The binder covers a patch of RNA polymerase subunit sigma-24 made of several helices and a proline-containing loop. Much of this surface is hydrophobic, with lysines and arginines scattered across it. The binder is a 71-residue minibinder with two helices, the second of which supplies most of the starting contacts.

Target sequence: MDDVEESKLIGLSQQGSVDAFNALIECYQKEALKIAFRILGNLSDAEDVCQTAWMSAWKSIKNFRGGSFRAWIFSIVANACRDELRKRKRKRNMETSIPDCPLPSTDVLTDDIVLTREKVEAVQKALLRLPYEQRLAVILRVYVDMNYKEISKVMKCPLGTVRSRLNRGLHRLRDLLRDGECL

Starting binder: MKEKLKEKIKEYKEKIKIFEEKEKILKELMKGPPLSERDLAFLEKALEYYIFMKYMYEIMLEELEEKYEEE

Modelled complex:
């Protein structure tokens, strides 16, 4: 979807068009689910949080005044994830899910990729051990491929803070994942 | 100090090359004969792993290169 088409759908959504809003959300749904899954570690919770985020976006879209709609929508997703994590902390009985990695058949495995499943699971486990702000910065930069300026808008913090959170998050991940473990 | 940084820069560049090679191998496997949904899902997750590792070392490499030029 190009910028002209997006601007038209935003305007129609602000006027109350549910169809226009659903078309907008469809463009962001895969990335939003990825963000939520990587933050929460549980697909069912990520789906629920995305539904909550879309309801919040619908209620707030009249307040969108321009700039990056992508940064605006992902800030709403991030806030919904933060609220879910705070809810888990207060309950203390809710477990963070173990990441799911499907078992491959032996027919596709080579010596070079046989150990990849364990490494993939280790990355998600390590992400769940990061403080929230570091976790979000890493996810936005690495999985969503946002530049620092866009991340600053999503996280509502200065560029220097984005760099600091990302740097600390990546150094922590490296420590958790062990040097040389990648092969 | 400057020699230690140079060695670490070289190490990270070598790791990045290895991750790029694995990324390439996985992309070629995904373009080959049709795969089951399970095998395709596994290869997609493996590809995400090597892309993540490459980006992590690239970002950390930028930090090392800035320190090297300051010295």
């Amino acid at each position: 979807m190009d910028d002209v088409e997006e601007s038209k759908l935003i305007g129609l959504s602000q006027q109350g068009s549910v169809d226009a809003f659903n078309a907008l959300i469809e463009c962001y749904q895969k990335e939003a689910l990825k963000i939520a899954f990587r933050i929460l570690g549980n697909l069912s919770d990520a789906e629920d949080v995305c539904q909550t985020a879309w309801m919040s976006a619908w209620k707030s879209i009249k307040n969108f005044r321009g700039g990056s709609f992508r940064a605006w929508i992902f800030s709403i997703v991030a806030n919904a994830c933060r609220d879910e994590l705070r809810k888990r902390k207060r309950k203390r009985n809710m477990e963070t899910s173990i990441p799911d990695c499907p078992l491959p058949s032996t027919d596709v495995l080579t010596d070079d990729i046989v150990l990849t499943r364990e490494k993939v699971e280790a990355v998600q486990k390590a992400l769940l051990r990061l403080p929230y702000e570091q976790r979000l910065a890493v996810i936005l930069r690495v999985y969503v491929d946002m530049n620092y300026k866009e991340i600053s808008k999503v996280m509502k913090c200065p560029l220097g803070t984005v760099r600091s959170r990302l740097n600390r998050g990546l150094h922590r991940l490296r420590d958790l994942l062990r040097d040389g473990e990648c092969l | 100090m400057k020699e230690k940084l140079k060695e670490k820069i070289k190490e990270y560049k070598e790791k990045i090359k290895i991750f790029e090679e694995k990324e390439k191998i996985l992309k070629e496997l995904m373009k080959g004969p049709p795969l089951s949904e399970r095998d395709l899902a596994f290869l997609e997750k493996a590809l995400e792993y090597y892309i993540f590792m490459k980006y992590m070392y690239e970002i950390m490499l930028e930090e090392l290169e800035e320190k090297y030029e300051e010295e």

All structures and binding outcomes here are computed predictions, not measurements. Mutations always refer to the binder, and each design is compared with the parent sequence, meaning the best one up to that point.

## Design 1: K22S

Incorporating K22S is predicted to reduce affinity. In the parent sequence, K22 on the first helix forms a salt bridge with target D112. Serine is short and uncharged, so it cannot replace that pairing. The variant has no reliable modelled pose, which leaves this explanation tentative. The lysine stays.

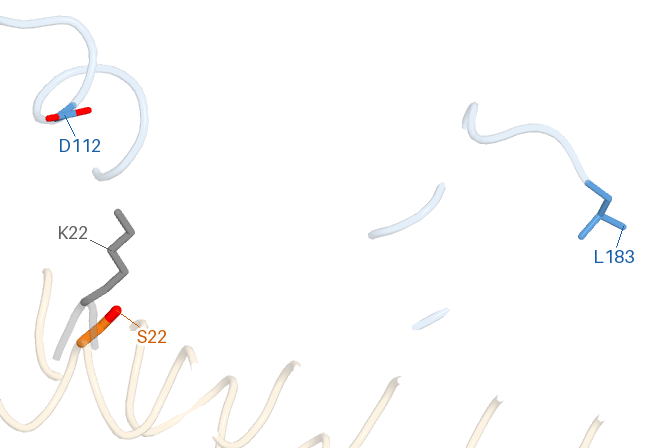
K22S is shown with target D112 and L183, with the old side chain in gray, the new one in orange and target residues in blue. Only one of the repeated predictions is pictured each time, with dashes for its possible hydrogen bonds; only those that persist from model to model count as bonds in the text.

## Design 2: K22M+I59W

After K22M+I59W, the binder is predicted to hold the target far more tightly than the parent sequence does. M22 trades the salt bridge for packing against target D112 and I113. On the second helix, I59 lies against target L166 and L170, whereas W59 spreads over L170, H171 and R174. A broad indole ring suits such a site, since it can cover a leucine and also lie against histidine and arginine side chains.

The pose shifts too, adding contacts between binder K45 and target F37, binder E48 and target K34, and binder F52 and target L177. Binder F42 leaves target L109, and binder M56 leaves target L170. With so much changing together, neither mutation can take the credit alone. Both are carried forward.

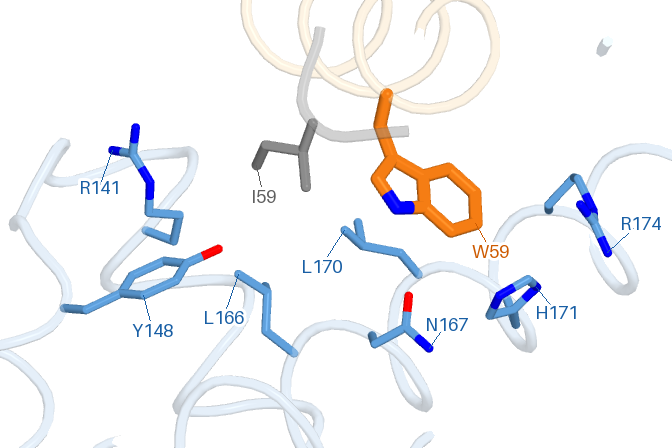
I59W is shown with nearby target residues, including L166, L170, H171 and R174.

## Design 3: E48P

For the E48P variant, the interface is predicted to bind worse. E48, in the middle of the second helix, rests against target K34 and Y143 and pairs with target R38. Proline still touches R38 and Y143, but it has no charge and tends to distort a helix. Binder R38 and D39 also lose hydrogen bonds to the target loop's backbone, and binder L26 leaves target I113. The lost charge and helix strain may both contribute, and the glutamate is kept.

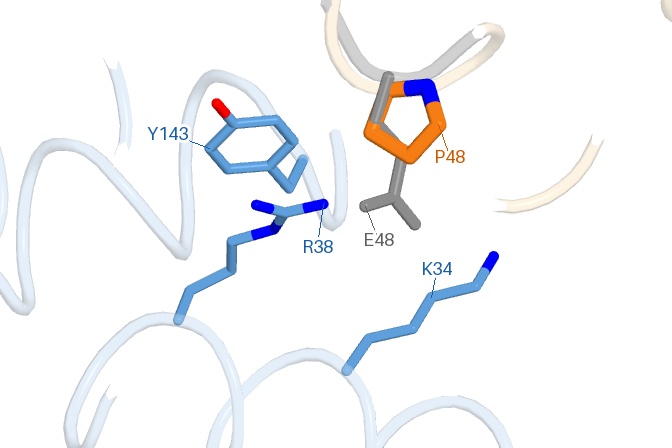
E48P is shown with target K34, R38 and Y143.

## Design 4: W59S

Variant W59S is predicted to be strongly affinity-lowering. Serine is too small to cover target L170, H171 and R174 as tryptophan does, and no dependable pose emerges. Because M22 is still present, this suggests that the side chain at 59 matters in its own right. W59 remains.

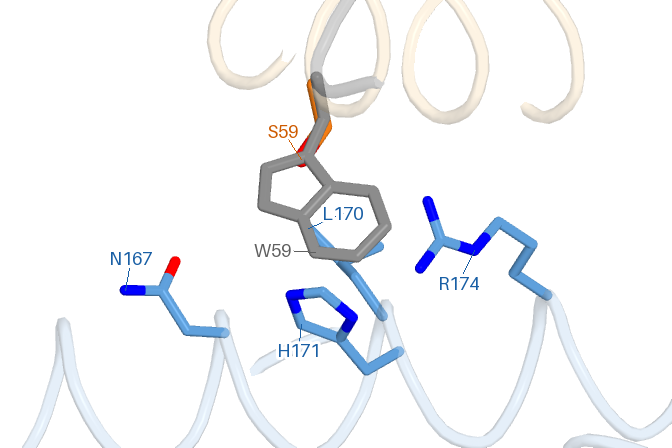
W59S is shown with target N167, L170, H171 and R174.

## Design 5: K45L

Incorporating K45L is expected to boost affinity. K45, on the second helix, lies against target F37 and C101, with its positive charge close to target R38. Leucine keeps both packing partners and adds target V120, although binder D39 loses touch with target V108. The likely benefit is that a nonpolar site gets a nonpolar side chain while a charge repulsion disappears. K45L joins the parent sequence.

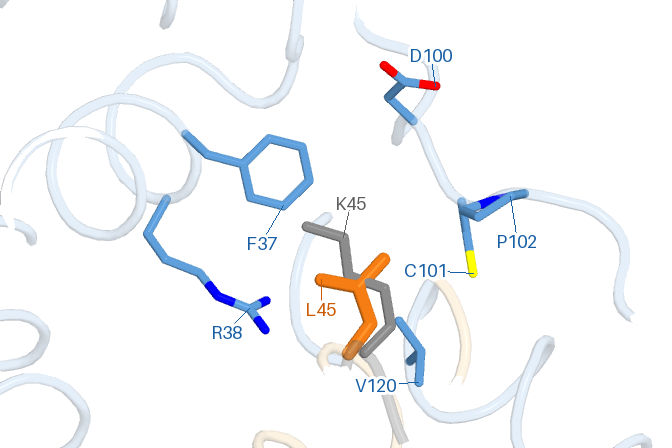
K45L is shown with surrounding target residues, including F37, R38, C101 and V120.

## Design 6: M56L

After M56L, the modelled binder holds on about as tightly as the parent sequence. M56, on the second helix, sits against target L173 and R174, while leucine only grazes L170, R174, L177 and L183. Close packing by this residue seems to add little, at least when the replacement is also hydrophobic. The methionine is retained.

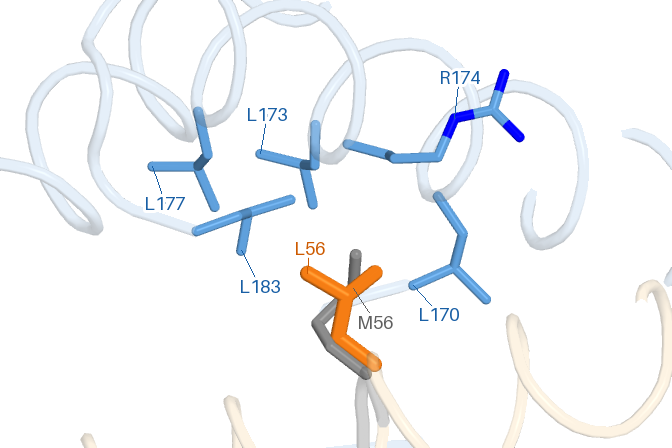
M56L is shown with target L170, L173, R174, L177 and L183.

## Design 7: F42E

For the F42E variant, the interface is predicted to bind about the same. F42, early in the second helix, nestles among target C101, P104, L109, I113, V114 and R117. Glutamate touches only P102, and the pose moves, separating binder L26 from target I113 and binder Y49 and Y50 from target T116. The contacts do not explain why these losses cost so little. F42 stays.

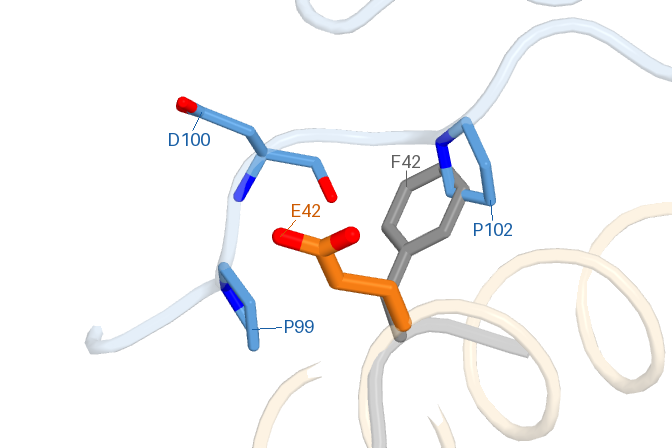
F42E is shown with target P99, D100 and P102, with the old binder laid onto the new pose.

## Design 8: Y49I

Variant Y49I is computed to be strongly affinity-lowering. Y49, midway along the second helix, lies across target T116, K119, V120 and V123. Isoleucine keeps the last three but misses T116. Binder L45 also loses target F37, while binder M56 gains target L170. These changes look modest for so large an effect, but a flat ring probably covers this helix face better than a short, branched side chain. The tyrosine is kept.

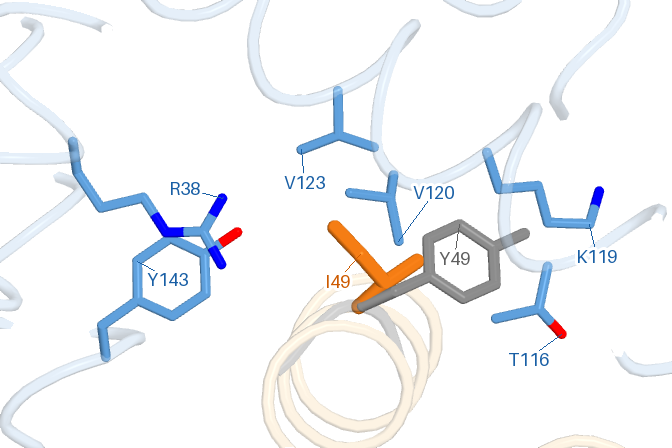
Y49I is shown with nearby target residues, including T116, K119, V120 and V123.

## Design 9: F52Y

Incorporating F52Y is predicted to reduce affinity sharply. F52, on the second helix, occupies a hydrophobic pocket formed by target V123, V142, Y143, L173 and L177. Tyrosine adds only a hydroxyl, yet the variant has no trustworthy pose. Plausibly the pocket lacks either the room or a hydrogen-bonding partner for a polar group at the ring's tip. F52 remains.

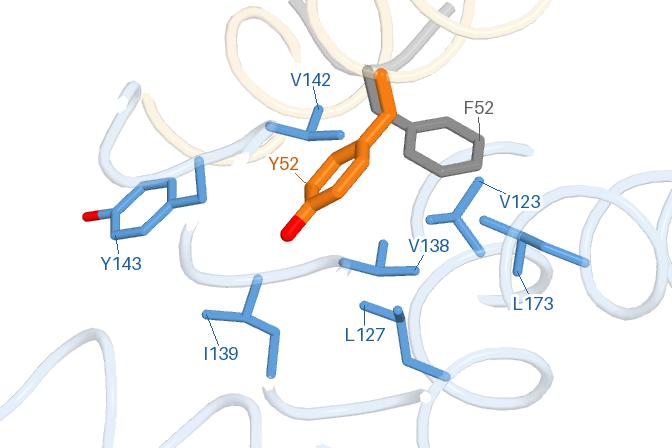
F52Y is shown with surrounding target residues, including V123, V142, Y143 and L173.

## Design 10: A41R

After A41R, the binder is expected to grip the target more tightly than the parent sequence does. A41, early in the second helix, hardly reaches P102 in the target loop, whereas arginine packs against it. No new salt bridge appears, and the one between binder E44 and target K30 is lost. The gain may therefore come from the long side chain lying along the proline ring. A41R is carried forward.

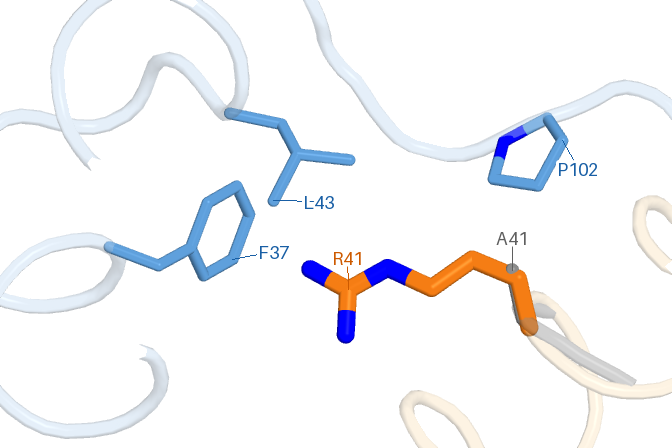
A41R is shown with target F37, L43 and P102.

## Design 11: E48M

For the E48M variant, the interface is predicted to bind far worse. In the current parent sequence, E48 forms salt bridges with both target K34 and R38. Methionine packs against R38 and Y143 but offers no countercharge. Binder E44 picks up K34, while binder D39 and Y12 lose their hydrogen bonds to target S105 and R178, respectively. Methionine is comfortable in helices, so the missing negative charge is the simplest explanation shared with E48P. E48 stays.

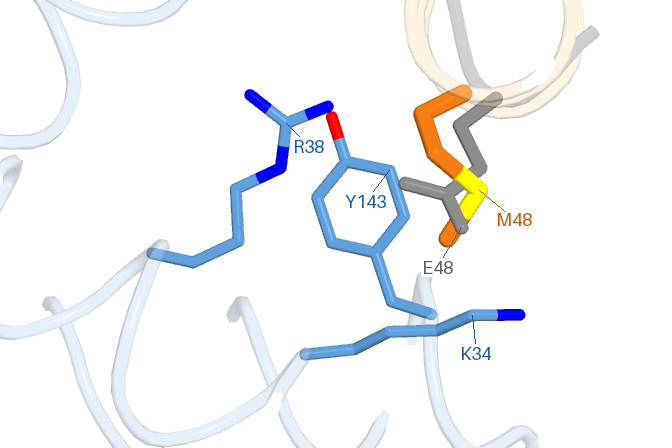
E48M is shown with target K34, R38 and Y143.

## Design 12: D39A+W59L

Variant D39A+W59L is predicted to be strongly affinity-lowering. D39, near the start of the second helix, hydrogen-bonds to the side chain and backbone of target S105 and touches L109. Alanine cannot make those side-chain bonds and just brushes P104. L59 keeps target L170 and H171 but gives up R174.

Among other changes, binder R41 leaves target P102, and binder E63 gains a hydrogen bond to target H171. Contacts are lost at both ends of the helix, so the cost cannot be assigned to either mutation. Neither is adopted.

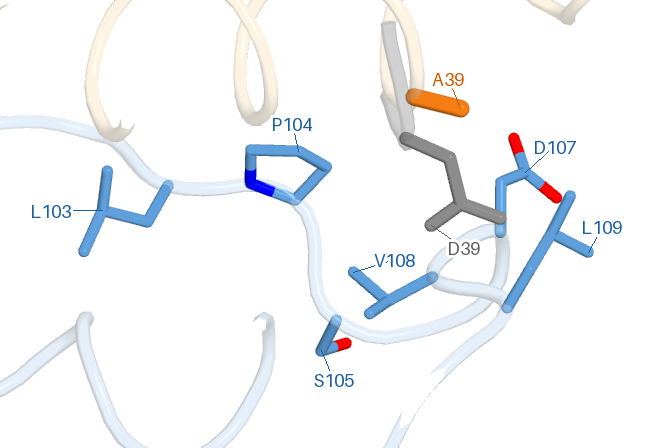
D39A is shown with the target loop, including P104, S105 and L109.

## Design 13: E63W

Incorporating E63W is expected to leave affinity about unchanged. E63, late in the second helix, forms a salt bridge with target R174, which tryptophan only skims. Binder Y12 also loses its hydrogen bond to target R178. These polar contacts may be exposed enough for water to replace them cheaply. The parent sequence keeps E63.

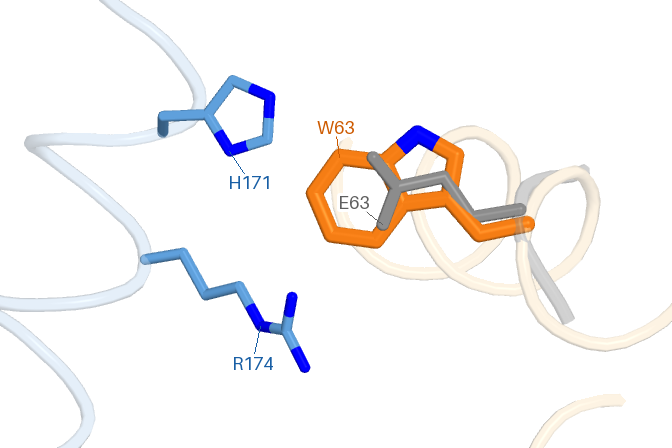
E63W is shown with target H171 and R174.

## Design 14: R41Y+I51R

After R41Y+I51R, the binder is predicted to hold on far more loosely than the parent sequence. Y41 packs against target P99 in place of P102. I51, which makes only glancing contact with target V142 from the second helix, becomes an arginine close to the positive charge of target K34.

The pose shifts, breaking binder D39's hydrogen bonds to target S105 and replacing binder L26 with I18 at target I113. Charge repulsion and the rearranged loop contacts are both plausible causes, and the pair cannot be separated. Both mutations are dropped.

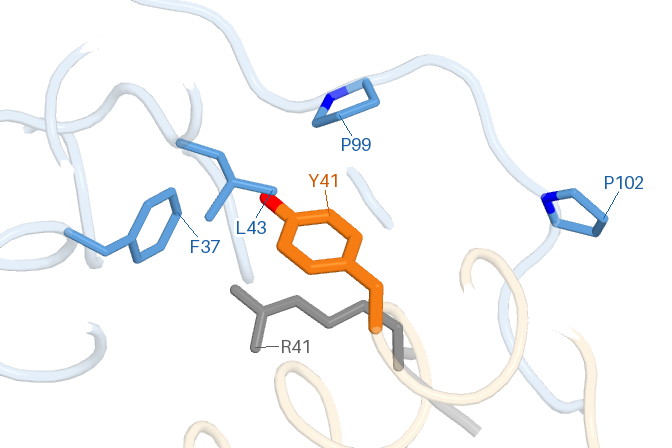
R41Y is shown with target F37, L43, P99 and P102.

## Design 15: F52T

For the F52T variant, the interface is predicted to bind worse. Threonine keeps target V142 and Y143, even hydrogen-bonding to the latter, but no longer reaches V123, L173 or L177. Binder M53 also loses target L183, while binder E63 gains a bond to target H171. The new bonds apparently cannot make up for an underfilled pocket. Together with F52Y, this points to a preference for a large, wholly nonpolar side chain, and F52 is kept.

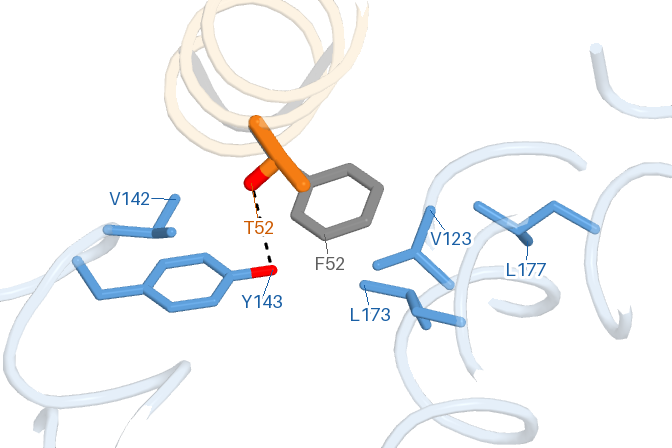
F52T is shown with target V123, V142, Y143, L173 and L177.

## What the target wants

The best design overall is design 10, which carries K22M+A41R+K45L+I59W. It has a confidently modelled interface and is predicted to bind far better than the starting binder.

Final binder: MKEKLKEKIKEYKEKIKIFEEMEKILKELMKGPPLSERDLRFLELALEYYIFMKYMYEWMLEELEEKYEEE

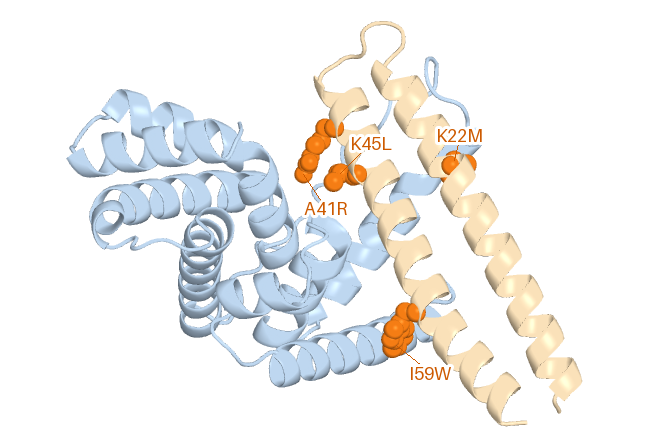
The final complex is shown with the target in pale blue, the binder in pale orange and the side chains that differ from the start as orange spheres.

The predictions favor a row of well-fitted hydrophobic side chains along the binder's second helix: leucine at 45 against target F37 and V120, tyrosine at 49 across T116 to V123, phenylalanine at 52 in the nonpolar pocket, and tryptophan at 59 over L170, H171 and R174. They also favor glutamate at 48 to meet target K34 and R38, and arginine at 41 against target P102. Binder M22 and D39 are reasonable to keep, though neither one's contribution is isolated. Binder positions 42, 56 and 63 tolerate the one replacement tried at each.

The predictions argue against shrinking binder residues 49, 52 or 59, adding a hydroxyl at 52, removing the charge at 48, or placing a positive charge close to target R38 and possibly K34.